# Editing a nanobody against bacilliredoxin SRU_1493

Target, bacilliredoxin SRU_1493: MPYPKQMVEPMRKELTQLGVEELRTPDEVDAAFDQAEDETMLLVINSVCGCAAGNARPAVAKAKDATDHHPDRYLTVFAGQDLEATERTREYLAGIPPSSPFFALFRDGQPVYVVERKHIEGRNADVIARDLVEAFEAYCGDEEPPADAPSRPDPSSSGEGLPSTFQSIT

Starting nanobody, numbered sequentially rather than by an antibody scheme: EVQLVESGGGLVQPGGSLTLSCAASGFTVSSYVMAWYRQAPGKKRELVAAIFTTGRIGMMDSVKGRFTISRDNAKNSVYLQMNSLRAEDTAVYYCARKDDEDDRVLSWGQGTLVTVSS

This is the structural model for those sequences.
């Protein structure tokens, strides 16, 4: 059941102030995916939970600032608030267990990289932003993605004793 | 066992103030959305204020600027400071523990009566 609108409006604004387009109805979700051909899209499933506030939403801001490689569109639906839009969005993520907060990067309307709630809890916004930037650099260019491009965060990037540099990706 | 125990209700004159307390046990208040609800006679229970896990607060419009919700993690307690009280604030006030993904109440307190009367 949704909270009163004024109670969650700041959480919506944290994303929309970054230029993320909020989708509130199933029709808006369908319209976004109808345009997906030849595009990359980052979908953010927003949440009222602490890990969305402390980690997921801040990670979007950090990722947008950290790279010149961006998806063509940034989109969001709000789990627990815009119930029908969220349910419709998850139909485009068939085969991936529902969770929130959540990220999916789409290429040509197909999910190519996901960050599930389990990859967000216990990891700070900088680590999550790094994961997003790496995904953007692999999937959002004009070139075909590398054959070994990851579809999920590296479990070793949980923030524990991370190397001072990104050592290699080949 | 999860428990929520409200206190601090009573009779107060219009324009007066009260502080409601909610002592929690069996869980950590900072790990949940904590809220105050109220129920006036013959009316449905309504959300008054919430404090999210981050410490961000939300207030219903009719109490904004008059009420404040707060949390003390060391005492595992949540508070509702009520100022400039009006007769329309007369109700039983309930502390609630809420789900972190939606507006679902997981646990209720027993309630504390606030009466605003001259």
């Amino acid at each position: 059941m949704p909270y009163p609108k004024q109670m969650v409006e700041p959480m919506r604004k944290e994303l929309t102030q970054l230029g993320v387009e909020e989708l509130r109805t199933p029709d808006e979700v369908d319209a976004a995916f109808d345009q997906a051909e030849d595009e990359t899209m980052l979908l953010v499933i927003n949440s009222v939970c602490g890990c969305a506030a402390g980690n997921a939403r801040p990670a979007v801001a950090k990722a947008k600032d950290a790279t010149d490689h961006h998806p063509d569109r940034y989109l969001t639906v709000f789990a627990g608030q815009d119930l029908e839009a969220t349910e419709r969005t998850r139909e485009y993520l068939a085969g991936i267990p529902p969770s929130s907060p959540f990220f999916a990067l789409f290429r040509d309307g197909q999910p190519v990289y996901v960050v599930e709630r389990k990859h967000i809890e216990g990891r700070n916004a900088d680590v999550i932003a790094r994961d997003l930037v790496e995904a953007f650099e692999a999937y959002c260019g004009d070139e075909e993605p590398p054959a070994d491009a990851p579809s999920r965060p590296d479990p070793s990037s949980s923030g524990e004793g991370l190397p001072s540099t990104f050592q290699s990706i080949t | 066992e999860v428990q929520l125990v409200e206190s601090g209700g009573g009779l107060v004159q219009p324009g007066g103030s009260l502080t409601l307390s909610c002592a929690a046990s069996g869980f950590t208040v900072s790990s949940y959305v904590m809220a105050w609800y109220r129920q006036a006679p013959g009316k449905k229970r309504e959300l008054v204020a919430a404090i999210f896990t981050t410490g961000r607060i939300g207030m219903m419009d009719s109490v904004k600027g008059r009420f404040t919700i707060s949390r003390d993690n060391a005492k595992n307690s949540v508070y509702l400071q009520m100022n400039s009280l009006r007769a329309e604030d007369t109700a039983v006030y309930y502390c609630a523990r809420k789900d972190d993904e939606d507006d679902r109440v997981l646990s209720w307190g027993q309630g504390t009566l606030v009466t605003v009367s001259s």

Nothing here is measured; all structures and effects on binding are computed predictions.

## Step 1: F52L

Problem: After F52L in CDR2, how well does this binder bind?

Solution: Probably better than before, so this variant becomes the incumbent, the design on which further edits build. Binder F52 lies against target Y3, M11 and V48; leucine keeps Y3 and V48 and trades M11 for M7. The smaller, more flexible side chain may fit this hydrophobic patch better. Elsewhere, target Y3 gains a contact with binder A50 and a hydrogen bond with binder D103. D103 leaves target M1, and binder T53 loses its hydrogen bond to the target's G50 backbone.

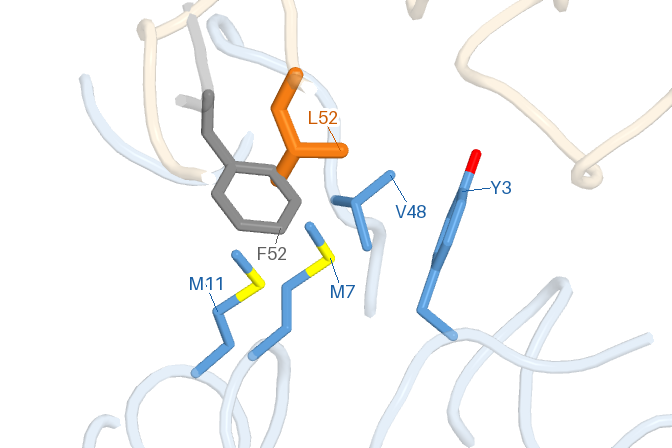
F52L, with the old side chain gray, the new one orange, and target Y3, M7, M11 and V48 blue. Dashes in these pictures mark polar contacts in a single prediction; the text counts only contacts that most of the models share.

## Step 2: D102Q

Problem: Should D102Q in CDR3 be avoided?

Solution: Yes, predicted binding drops sharply. Binder D102 forms a salt bridge with target R90, whereas the glutamine variant cannot be placed reliably on the target. Glutamine is polar but uncharged, so losing that pairing is a plausible cause.

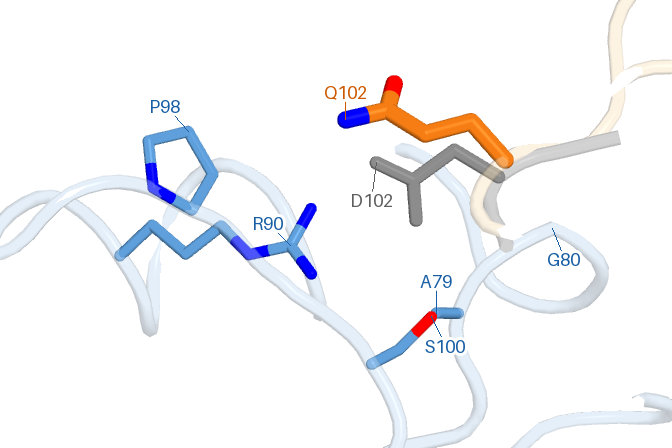
D102Q, with target A79, G80, R90, P98 and S100.

## Step 3: R56I

Problem: Where does the R56I variant stand relative to the incumbent?

Solution: Ahead in predicted binding, so R56I joins F52L in the incumbent. In CDR2, R56 hydrogen-bonds to the backbone of target Q6 and M7 and rests against M7 and P10. Isoleucine only grazes target M7 and M11. A nonpolar residue may suit these methionines better than a charged one, but the contacts alone do not explain the gain.

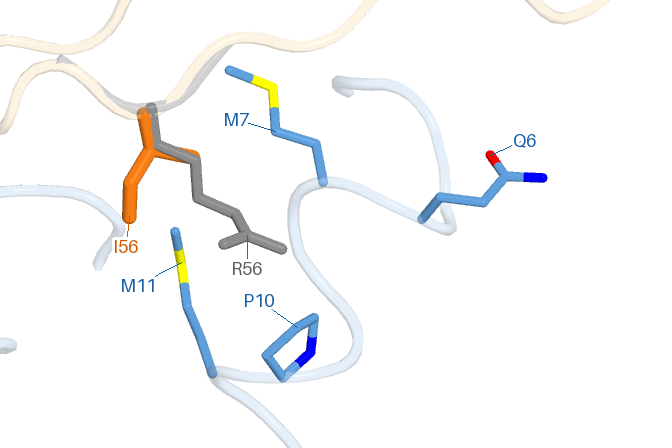
R56I, with target Q6, M7, P10 and M11.

## Step 4: T54H and G58P

Problem: Is it true that T54H with G58P would leave binding unaffected?

Solution: No, binding is expected to fall steeply. In CDR2, T54 skims target G50 and A53, and G58 skims target P4 and M7. The variant has no trustworthy bound structure. Histidine could crowd the target, or proline could distort the binder's backbone; the pair does not separate these possibilities.

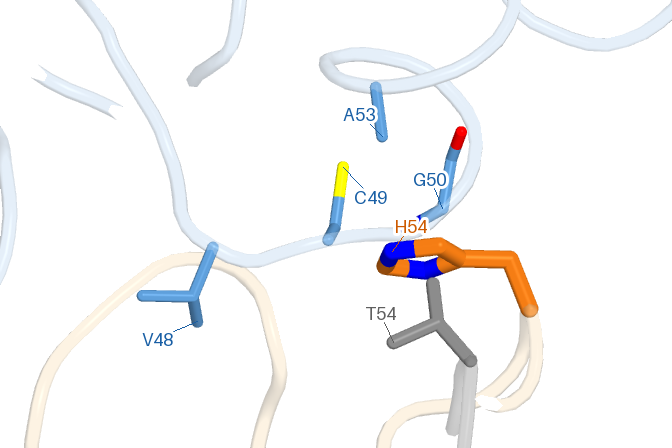
T54H, with target V48, C49, G50 and A53.

## Step 5: A50V and T54S

Problem: Would A50V with T54S be expected to raise or lower binding?

Solution: Neither; predicted binding stays about the same, and the incumbent is kept. Binder V50 retains alanine's contact with target Y3 and adds M7, while S54 loses threonine's light touch on target G50 and A53. Binder I56 also settles against M7, and binder V33 leaves Y3. These gains and losses may cancel.

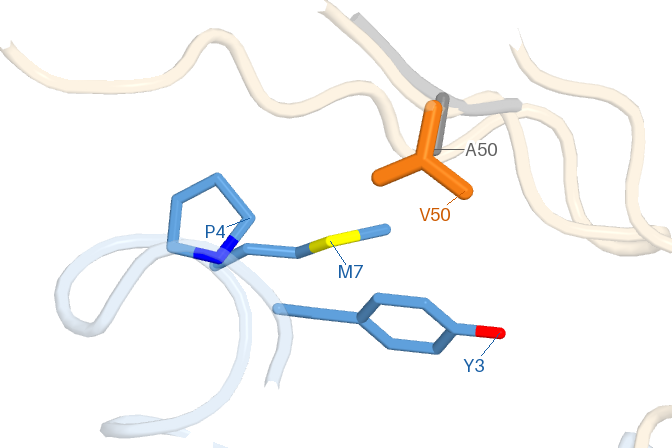
A50V, with target Y3, P4 and M7.

## Step 6: G58I and E101Y

Problem: How would you characterise the binding outcome of G58I with E101Y?

Solution: Severely impaired binding is predicted. In CDR3, E101 lies along target S99 and S100, hydrogen-bonds with S100 and forms a salt bridge with target R117. The variant's placement is uncertain. Tyrosine removes the charge, while isoleucine adds bulk near target P4 and M7; either could be responsible.

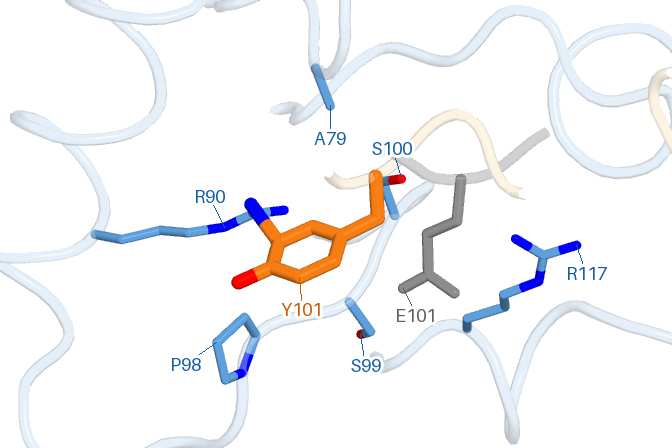
E101Y, with target R90, S99, S100 and R117.

## Step 7: L52F and M59Y

Problem: After L52F and M59Y, how well does this binder bind?

Solution: Probably far less well than before. Binder L52 nestles among target Y3, M7 and V48, while binder M59 just reaches target P4. With both made aromatic, no dependable complex emerges. The rings may be hard to accommodate, but this step cannot assign the loss to either.

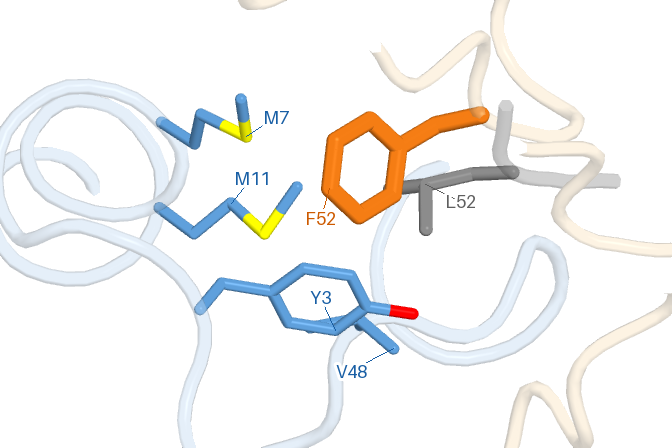
L52F, with target Y3, M7, M11 and V48.

## Step 8: G58D

Problem: Should G58D be avoided?

Solution: Yes, modelled binding drops greatly, and the variant finds no convincing position on the target. Binder G58 sits beside target P4 and M7. Aspartate would bring both volume and charge to these nonpolar neighbours, and either may be unwelcome.

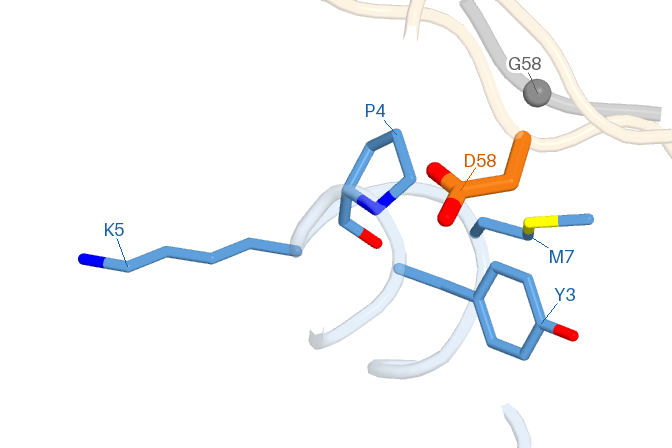
G58D laid onto the earlier design's pose, with target Y3, P4, K5 and M7.

## Step 9: D103R

Problem: Where does the D103R variant stand relative to the incumbent?

Solution: Far behind in predicted binding. In the incumbent, CDR3 residue D103 rests against target G80; the arginine's contacts cannot be established. A longer, oppositely charged side chain may disturb this acidic loop, though the G80 contact hardly explains so large a loss.

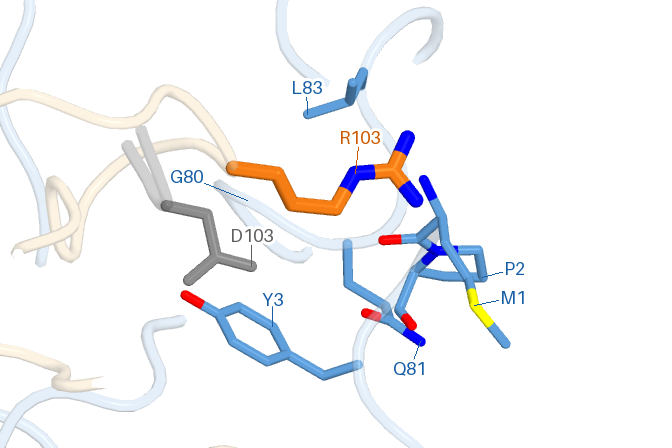
D103R, with target M1, Y3, G80 and L83.

## Step 10: L52F and G58S

Problem: Is it true that L52F with G58S would leave binding unaffected?

Solution: No, a large drop is predicted, with no clear bound arrangement. Both edits enlarge binder residues that meet target M7, with L52 also against target Y3 and V48, and G58 near target P4. Crowding is a reasonable inference, but neither edit is isolated here.

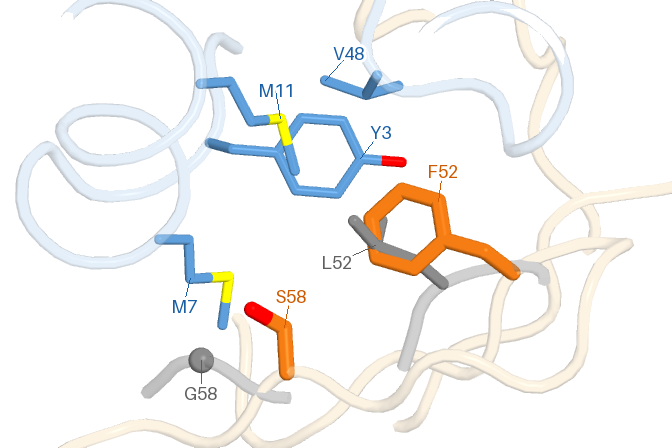
L52F and G58S, with target Y3, M7, M11 and V48.

## Step 11: D100L and E101R

Problem: Would D100L with E101R be expected to raise or lower binding?

Solution: Lower it, most likely by a wide margin. Binder D100 and E101 both form salt bridges with target R117, and D100 also contacts target C49. The variant cannot be positioned with confidence. Leucine removes one negative charge and arginine reverses the other, which together may turn attraction to R117 into repulsion.

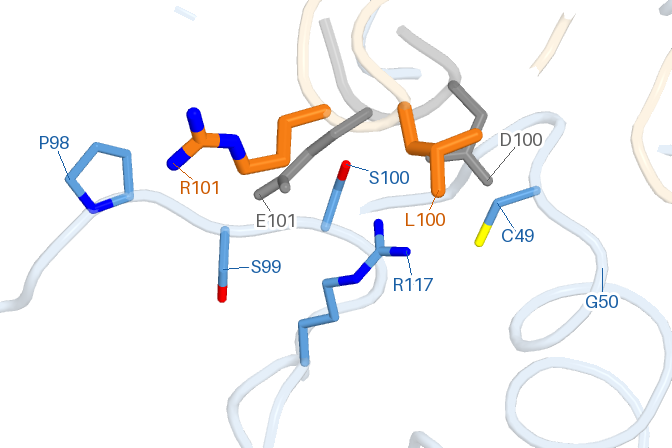
D100L and E101R, with target C49, S99, S100 and R117.

## Step 12: G58A

Problem: How would you characterise the binding outcome of G58A?

Solution: Predicted binding is badly impaired. Adding only a methyl group near target P4 and M7 leaves the complex unresolved, so charge is not needed to explain the G58D result. The site may lack room for a side chain, or the binder's backbone may need a shape that glycine adopts most easily.

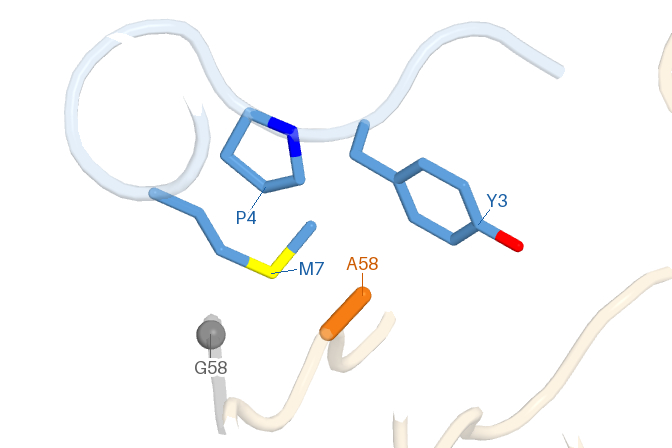
G58A, with target Y3, P4 and M7.

## Step 13: G58E

Problem: After G58E, how well does this binder bind?

Solution: Probably much less well than before. Glycine lightly touches target P4 and M7, whereas the glutamate variant has no credible placement. Its longer reach offers no rescue over aspartate, consistent with a need for glycine itself.

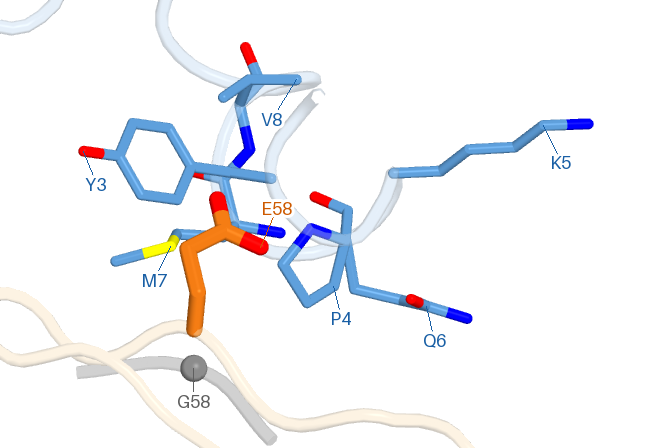
G58E laid onto the earlier design's pose, with target P4, K5, Q6 and M7.

## Step 14: L52F

Problem: Should L52F on its own be avoided?

Solution: Yes, computed binding falls heavily. Leucine's fit against target Y3, M7 and V48 gives way to an uncertain complex, again suggesting that this patch prefers its shape. The starting design does accommodate F52 alongside R56, so the size of the penalty may depend on binder position 56. L52F could also account for step 7, leaving the effect of M59Y unknown.

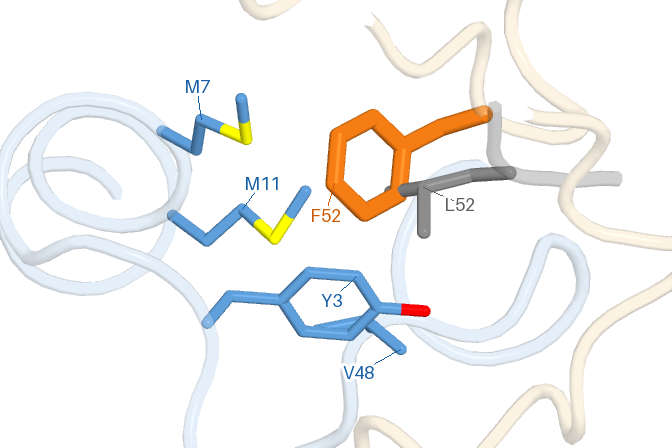
L52F, with target Y3, M7, M11 and V48.

## Step 15: T54S

Problem: Where does the T54S variant stand relative to the incumbent?

Solution: Behind it in predicted binding. Binder T54 brushes target G50 and A53, while serine reaches only G50. Threonine's methyl group may add useful packing or steady the loop. Since T54S with A50V is about neutral in step 5, valine may compensate there.

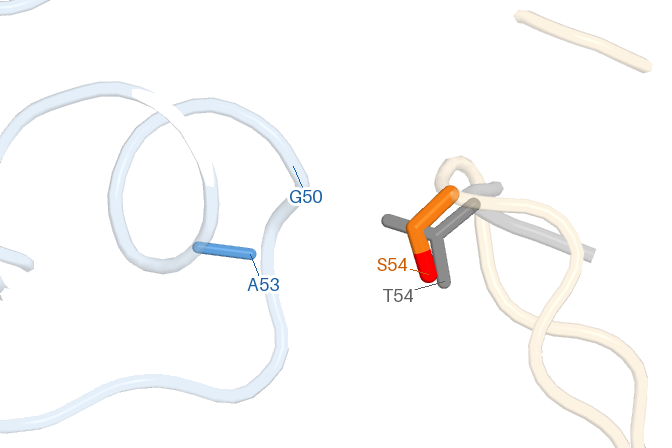
T54S, with target G50 and A53.

## Step 16: T53Y

Problem: Is it true that T53Y would leave binding unaffected?

Solution: No, binding is predicted to weaken drastically. In CDR2, T53 makes glancing contact with target G50, and the tyrosine variant yields no reliable complex. A large ring may not fit so near the target's backbone; a light contact need not mean spare room.

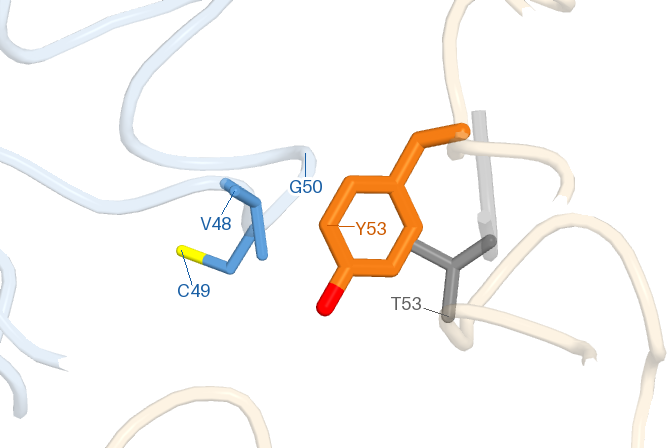
T53Y, with target V48, C49 and G50.

## Step 17: I57T and D99S

Problem: Would I57T with D99S be expected to raise or lower binding?

Solution: Raise it, most likely, and both edits enter the incumbent. Before and after, CDR2 position 57 only grazes target M7, and CDR3 position 99 only grazes target Y3, so the contacts do not explain the gain. Smaller, neutral polar residues may help the loops settle, but neither edit can be credited alone.

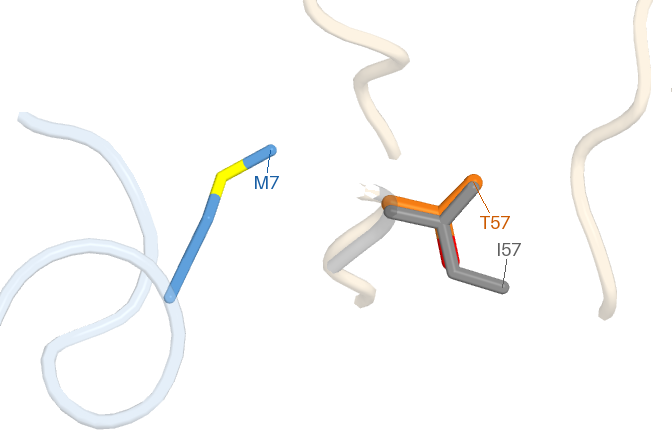
I57T, with target M7.

## The design with F52L, R56I, I57T and D99S

The best design overall carries these four edits. It is predicted to bind far better than the start, with moderate confidence in its modelled interface.

Final sequence: EVQLVESGGGLVQPGGSLTLSCAASGFTVSSYVMAWYRQAPGKKRELVAAILTTGITGMMDSVKGRFTISRDNAKNSVYLQMNSLRAEDTAVYYCARKSDEDDRVLSWGQGTLVTVSS

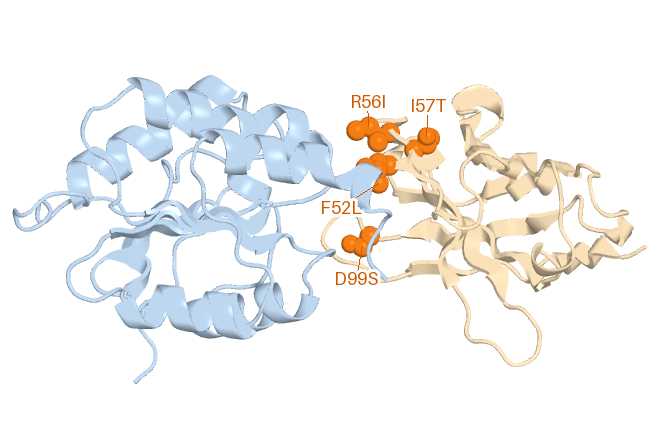
The whole final complex, with the target pale blue, the binder pale orange, and side chains that differ from the start as orange spheres.

## What this target wants from a binder

The predictions favor nonpolar packing around target Y3, supplied by binder V33, L47, A50 and L52, with K98 also lying against it. At position 52, which reaches target M7 and V48 as well, leucine is preferred to phenylalanine. The binder's framework contributes nearby: M60 meets target P4, and K64 hydrogen-bonds to target Q6.

They also favor acidic residues at binder positions 100 to 103. D100 and E101 pair with target R117 and use their backbones to hydrogen-bond to target S47 and S100, respectively. D102 pairs with target R90 in an earlier incumbent, and D103 ends up against target L83, hydrogen-bonded to the backbone of target M1. Every variant that removes one of these charges fares far worse, although only 102 and 103 are edited singly.

Among the binder's lighter contacts, the predictions favor glycine at 58, threonine at 53 and 54, isoleucine over arginine at 56, and T57 together with S99. They argue against any of the tested replacements for G58, a large ring at 52 or 53, serine alone at 54, and neutralising or reversing the acidic stretch of CDR3.